Minibinder variants against ribosome-binding factor A

The target was ribosome-binding factor A from Alphaproteobacteria: MPSKSRRPQSATGPSQRQLRVGETLRHALSEILMREDFFDPDLANVSITISEISVSPDLANARVYTMPLGGVNIELVLPALNRLAPVIQSLVAKKVHLRRTPRLRFLLDDSFENAARMNKLFAAIRQE

The starting binder was: DLEKEAVLALAKFLKKKSPKAFKEFASFYMQEMGNYAYEEAEKAYEKGYDEYYDYYYVNNEELKNFIEMFEEFLKIAKQ

In silico complex, binder last:
Amino acid sequence: MPSKSRRPQSATGPSQRQLRVGETLRHALSEILMREDFFDPDLANVSITISEISVSPDLANARVYTMPLGGVNIELVLPALNRLAPVIQSLVAKKVHLRRTPRLRFLLDDSFENAARMNKLFAAIRQE
Amino acid sequence: DLEKEAVLALAKFLKKKSPKAFKEFASFYMQEMGNYAYEEAEKAYEKGYDEYYDYYYVNNEELKNFIEMFEEFLKIAKQ
């Protein structure tokens, strides 16, 4: 009876509610990060793109995958985002109507480079 | 609360005298308090405290003060 059909929700991917909250967060965060002054020189004149948000099943936590654009020192930007995560969360809570605004943790998204590398490899194979 | 009032009074004074000095003061305050609040939240999490001790929990006094001071600095910046 080890049924191949029974899995925890987290093992099969996010629920519809997790996806909806993630989309809501991505919209709000993109606007907040573009427009707000955080009084932090490590974030001044930095262009940050939110690529993906992974929300926990209980909707209490969100991992925010970020791609700082061109010339940005990620080793300074990620720590600045994370020390400001509580104030960013507060701004999100005022902007959106969620029953529970998730705690934010910002992470580097390097999957774009990996996907581009894989596409080049597949293209080279097809050219033989 | 007297320390909070003193910090805000200084911030307002600096804003009137030199918006650049206000920005530098606000940046210093936010970095020092943000680092402290973040480190305290991570310590509670590493000790295995339950969720009400985690860094996003509303009853953490340093975290509440950090958020409140940020909001006050935003108000001052817009004056």

Every structure and binding outcome here came from prediction, not measurement.

The first mutant, M30D+Q31W, had greatly reduced predicted target engagement relative to the starting design, which remained the incumbent, or best so far. In binder helix 2, Met30 had rested against target Phe39, while Gln31 had only grazed target Asp40, Pro41, Asp42 and Arg83. The mutant could not be placed reliably. A charge beside an aromatic ring or the bulk of tryptophan could have been responsible.

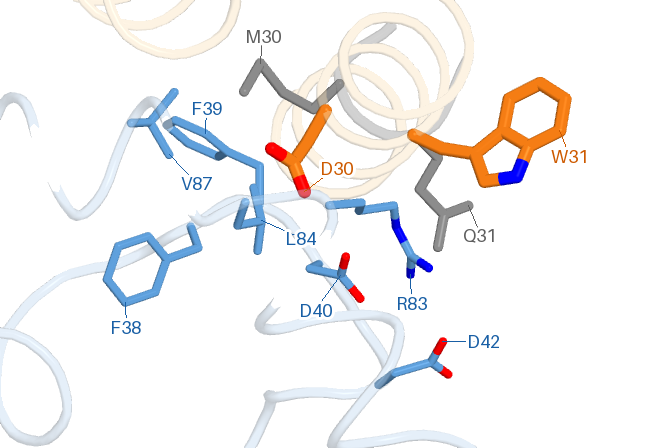
M30D+Q31W laid onto the earlier pose near target Phe39 and Arg83, with old side chains gray, new ones orange and target residues blue. These views use one predicted model apiece and draw its polar contacts as dashes; the description keeps to bonds found in a majority of the models.

F70W+L74P, in binder helix 4, was predicted to disfavor binding. Binder Phe70 had sat among target Phe38, Phe39, Val87 and Leu91, and binder Leu74 against target Phe39. No dependable pose emerged. Tryptophan may have crowded this hydrophobic patch, and proline tends to break helices, but the two effects were not separated.

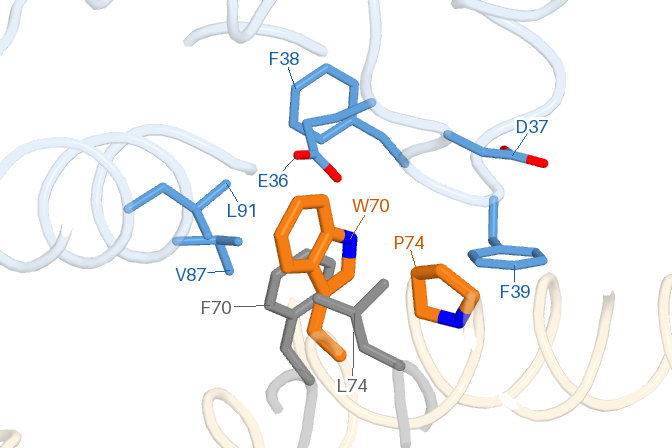
F70W+L74P with target Phe38, Phe39, Val87 and Leu91.

F22N gave a large loss in predicted affinity. Phe22, in binder helix 2, had made only marginal contact with target Phe39, too little to explain the result, and the mutant's pose was uncertain. The ring may have supported the binder's own fold in a way that a small polar side chain could not.

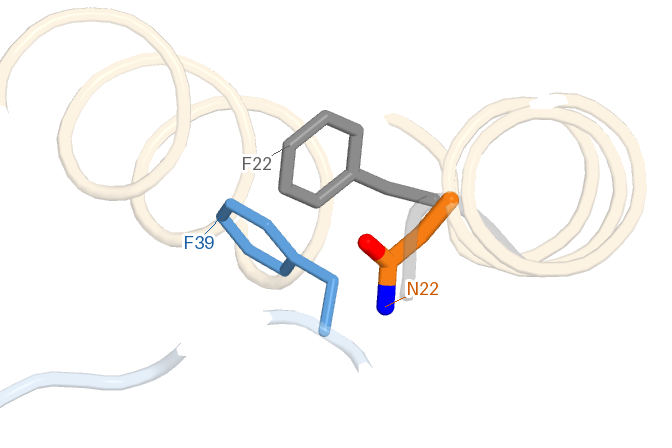
F22N laid onto the earlier pose beside target Phe39.

F70V+E71L reduced modelled target engagement. Of the four hydrophobic partners of binder Phe70, valine kept only target Val87. Binder Leu71 lay against target Val87 and Ser90, giving up the glutamate's hydrogen bond to Ser90 and salt bridge to target Lys94. The pose shifted: binder Lys78 paired with target Glu36, but binder Lys23 left target Asp37 and Phe39, and binder Glu42 lost its salt bridge to target Arg105.

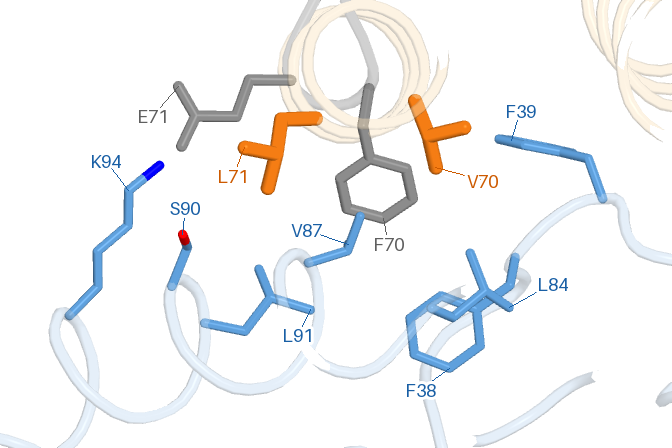
F70V+E71L with target Phe39, Val87, Ser90 and Lys94.

F70Y was predicted to favor binding strongly, and this mutant became the incumbent. Binder Tyr70 retained the ring's contacts with target Phe38, Phe39, Val87 and Leu91 and added a hydrogen bond to the backbone of target Asp37. The hydroxyl probably helped by reaching a polar partner at the rim of the patch without sacrificing any packing.

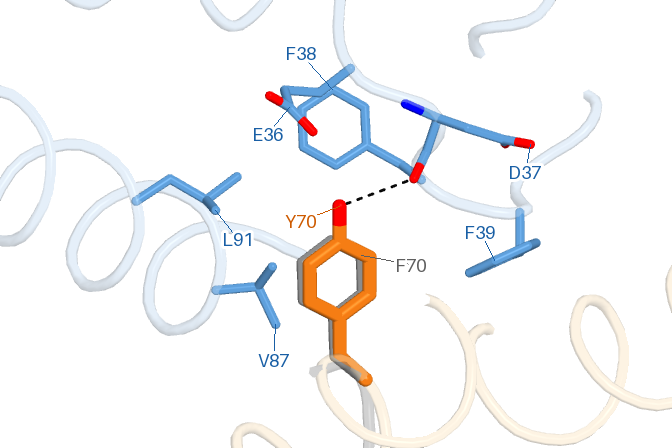
F70Y with target Asp37, Phe38, Phe39, Val87 and Leu91.

Y70F+E71Q led to a loss in predicted affinity. Binder Phe70 kept the hydrophobic contacts but could not bond to the backbone of target Asp37, and binder Gln71 replaced the salt bridge to target Lys94 with a hydrogen bond. A hydrogen bond from binder Gln31 to target Asp40 also disappeared. Either substitution could have contributed.

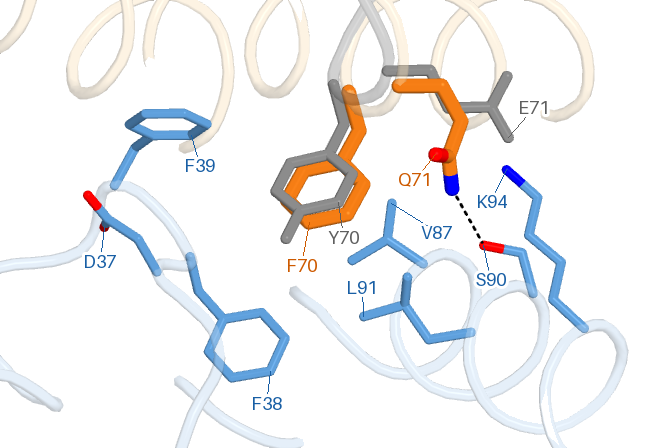
Y70F+E71Q with target Asp37, Phe39 and Lys94.

K23R+A41R improved predicted target engagement, and both helix 2 substitutions were carried forward with Tyr70. Binder Arg23 preserved the lysine's salt bridge to target Asp37 and its contact with target Phe39. Binder Arg41 hydrogen-bonded to the backbone of target Asn82, where alanine had had no lasting contact. Meanwhile, binder Gln31 moved from target Asp40 to Arg83. The longer reach of Arg41 was a plausible cause, though neither substitution was tested alone.

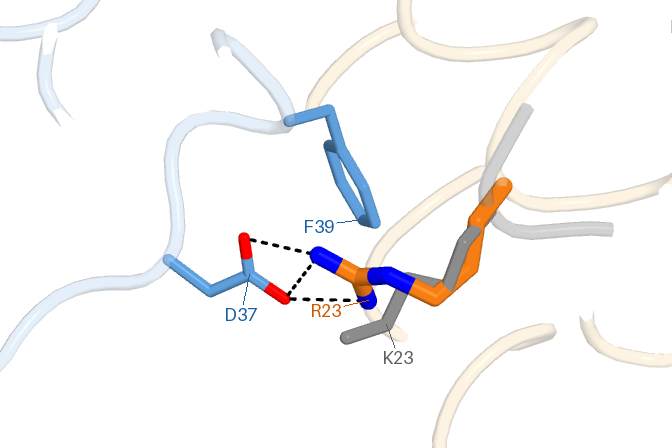
K23R with target Asp37 and Phe39.

G34D+Y70V was predicted to disfavor binding strongly. Gly34, in binder helix 2, had lain just within reach of target Arg83, and binder Tyr70 had supplied both aromatic packing and the bond to target Asp37. The mutant had no trustworthy pose. Valine was probably too small to replace the ring, and aspartate may not have fitted where glycine had been.

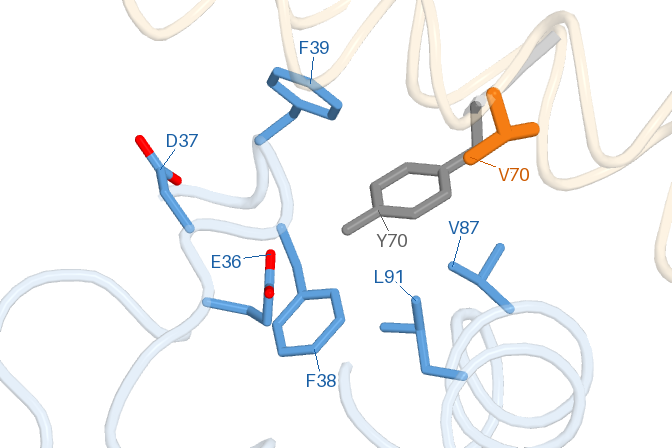
Y70V with target Asp37, Phe38, Phe39, Val87 and Leu91.

G34D+E42R brought a large loss in computed affinity. In helix 2, binder Glu42 had formed a salt bridge with target Arg105, so arginine there would be expected to repel it, although the new pose was unresolved. Both mutants containing binder Asp34 fared badly despite the nearby positive charge of target Arg83, but each carried another potentially damaging substitution.

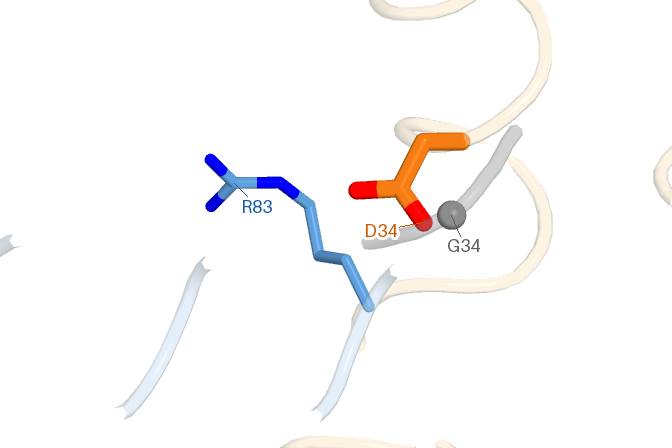
G34D beside target Arg83.

With Y53N+Y70F, predicted engagement fell below the incumbent's. Tyr53, in a binder loop, had only brushed target Leu104, and asparagine made no persistent contact. Binder Phe70 again lacked the hydrogen bond to target Asp37, while binder Asn35 replaced Gln31 against target Arg83. Given the earlier result for F70Y alone, the missing hydroxyl was the likelier cause.

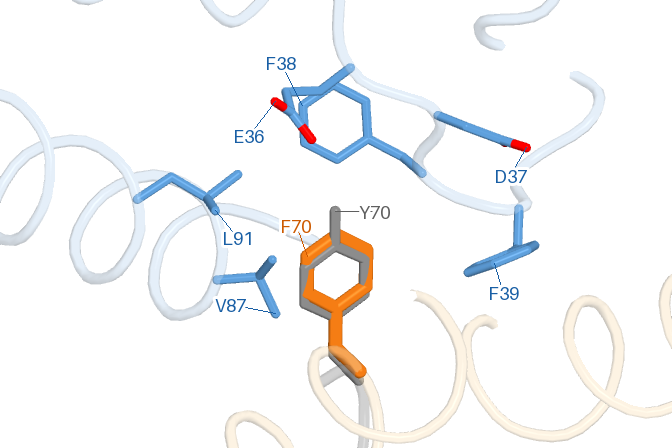
Y70F with target Asp37, Phe38, Phe39, Val87 and Leu91.

R23E was computed to disfavor binding by a wide margin. Binder Glu23 still touched target Phe39, but it put a negative charge beside target Asp37 in place of a salt bridge, which suggested repulsion. Binder Gln31 left target Arg83 to hydrogen-bond with Asp40 and Asp42, and binder Tyr57 lost contact with target Arg103.

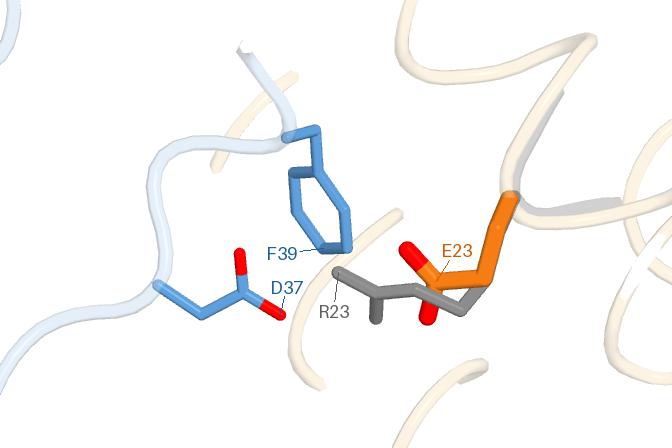
R23E with target Asp37 and Phe39.

I67V left predicted affinity about level and was not kept. Ile67, in binder helix 4, had contacted target Pro86, Val87 and Ser90, and valine retained the first two. At target Arg83, binder Asn35 took over from Gln31 and Tyr38. The shorter hydrophobic side chain apparently covered the part of this surface that mattered.

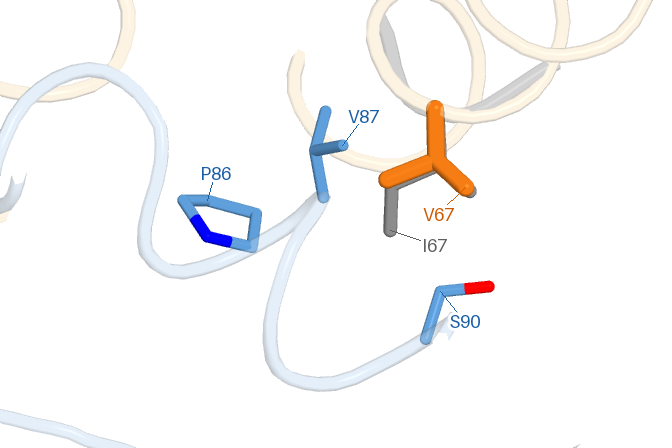
I67V with target Pro86, Val87 and Ser90.

For R23I+Y57E, modelled engagement was comparable to that of the incumbent, which stayed in place. Binder Ile23 lost the salt bridge to target Asp37 but remained against Phe39. In binder helix 3, Glu57 gave up the tyrosine's contacts with target Pro86 and Arg103, while binder Tyr56 picked up Arg103. Binder Gln31 switched from target Arg83 to Asp40. The retained and replacement contacts may have offset the losses.

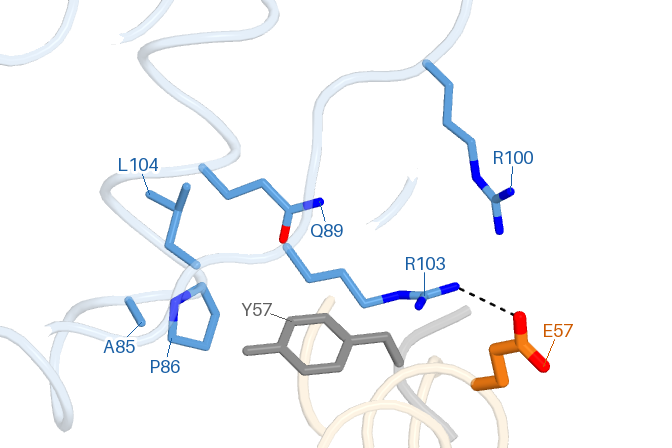
Y57E with target Pro86 and Arg103.

R23K+Y70F was predicted to disfavor binding. Binder Lys23 made the same contacts as arginine with target Asp37 and Phe39, whereas binder Phe70 forfeited the backbone hydrogen bond, again pointing to the hydroxyl. Binder Glu71 gained a hydrogen bond to target Ser90 and binder Gln31 moved from target Arg83 to Pro41, evidently without making up the difference.

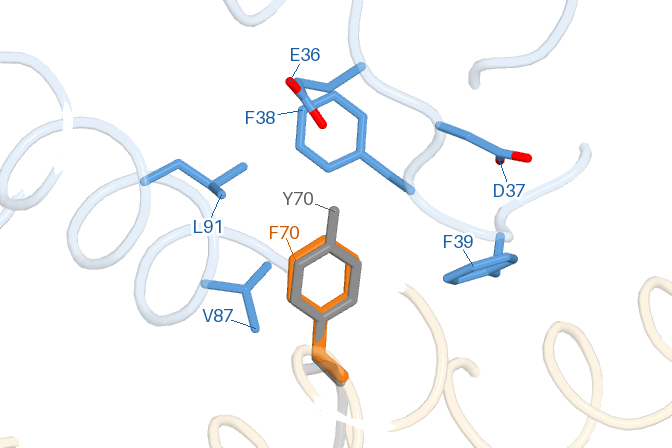
Y70F among target Asp37, Phe38, Phe39, Val87 and Leu91.

Q31L+D54E came out near parity in predicted affinity and was not adopted. Binder Leu31 lay against target Arg83 as glutamine had. Asp54, in a binder loop, had skimmed target Asn61 and Arg103, and the longer glutamate reached Arg103 to pack and form a salt bridge. Binder Tyr57 lost its hold on that same arginine, so one contact may simply have replaced another.

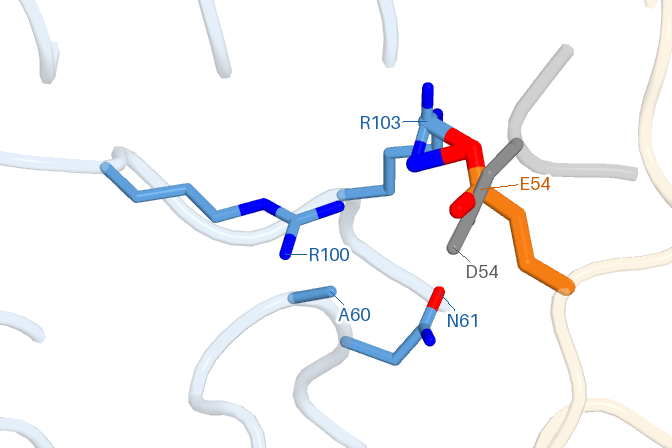
D54E near target Asn61 and Arg103, with the old binder laid onto the new pose.

N35D+A77F reduced predicted target engagement. In binder helix 2, Asp35 turned a glancing contact with target Arg83 into a salt bridge, and binder Gln31 gained a hydrogen bond to target Asp40. In binder helix 4, Phe77 touched target Phe39 as alanine had, but binder Arg23 lost contact with that ring. Crowding around Phe39 may have outweighed the new polar contacts, though neither substitution was isolated.

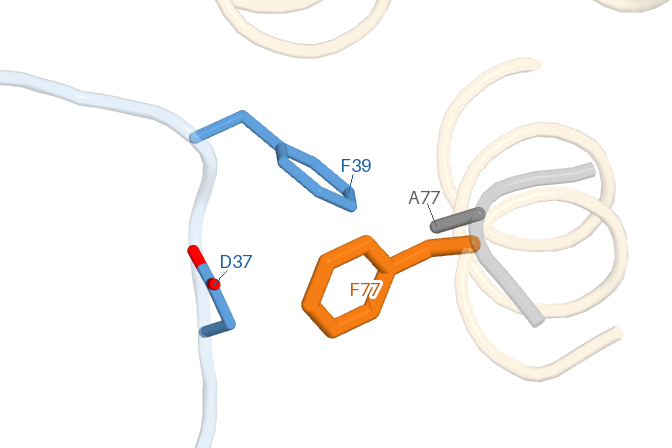
A77F with target Asp37 and Phe39.

R23V was predicted to work against binding. Binder Val23 kept neither the salt bridge to target Asp37 nor the packing against Phe39, and binder Asn35 replaced Gln31 at target Arg83. Isoleucine had still reached Phe39 and had been tolerated alongside Y57E, so valine may have been just too short.

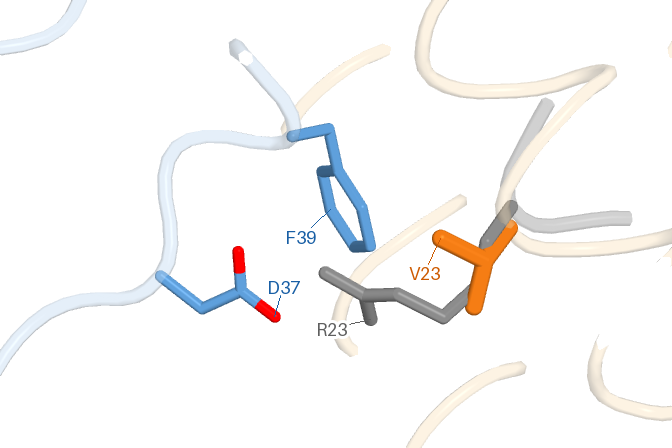
R23V with target Asp37 and Phe39.

Q31I+N35Q produced a gain in predicted affinity and became the incumbent. Binder Ile31 maintained the contact with target Arg83, and binder Gln35 settled against the same residue, which asparagine had scarcely reached. Binder Tyr38 lost its contact there. Two side chains a helical turn apart may have fitted the long arginine better, but their separate contributions remained unknown.

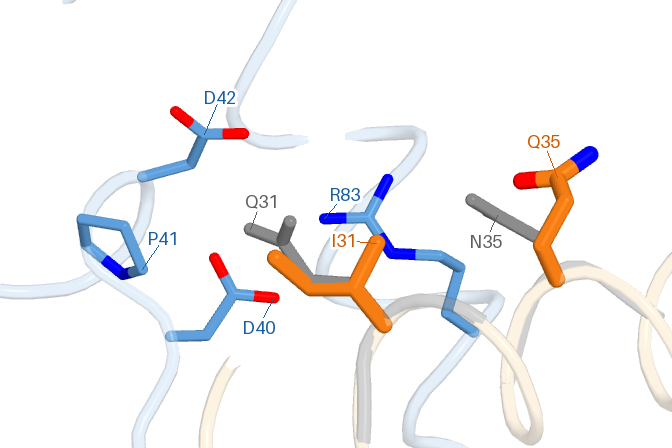
Q31I+N35Q with target Asp40, Pro41, Asp42 and Arg83.

The best design overall carried K23R+Q31I+N35Q+A41R+F70Y. It had a confidently modelled interface and was predicted to bind far better than the start. Its sequence was: DLEKEAVLALAKFLKKKSPKAFREFASFYMIEMGQYAYEEREKAYEKGYDEYYDYYYVNNEELKNFIEMYEEFLKIAKQ

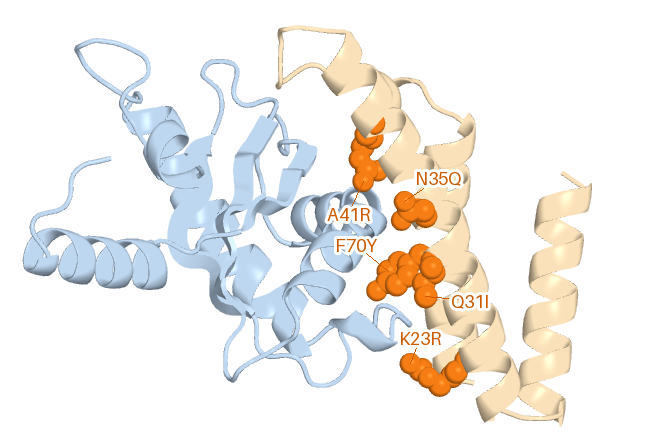
The whole final complex, with the target pale blue, the binder pale orange and side chains that differ from the start as orange spheres.

Overall, the predictions favored a binder that surrounded target Phe39 with nonpolar side chains, here Phe22, Ala26, Met30, Phe73, Leu74 and Ala77, while binder Ser27 bonded to its backbone. Binder Leu63, Phe66 and Ile67 covered target Pro86 and Val87, with valine also tolerated at 67. The clearest preference was for tyrosine at binder position 70, combining hydrophobic packing with a hydrogen bond to the backbone of target Asp37. Binder position 23 called for a side chain that reached target Phe39 without a negative charge, and arginine or lysine also paired with target Asp37.

Around this core, the favored design placed binder Ile31 and Gln35 against target Arg83, binder Arg41 at the backbone of target Asn82, and binder Glu42 and Glu71 opposite target Arg105 and Lys94, respectively, although the evidence for these came from paired substitutions. In the binder, the predictions argued against Asn22, Glu23, Val23 and replacing Tyr70. With less certainty, because they were tried only in pairs, they also argued against aspartate at 30, 34 or 35, large aromatics at 31 or 77, arginine at 42 and proline at 74.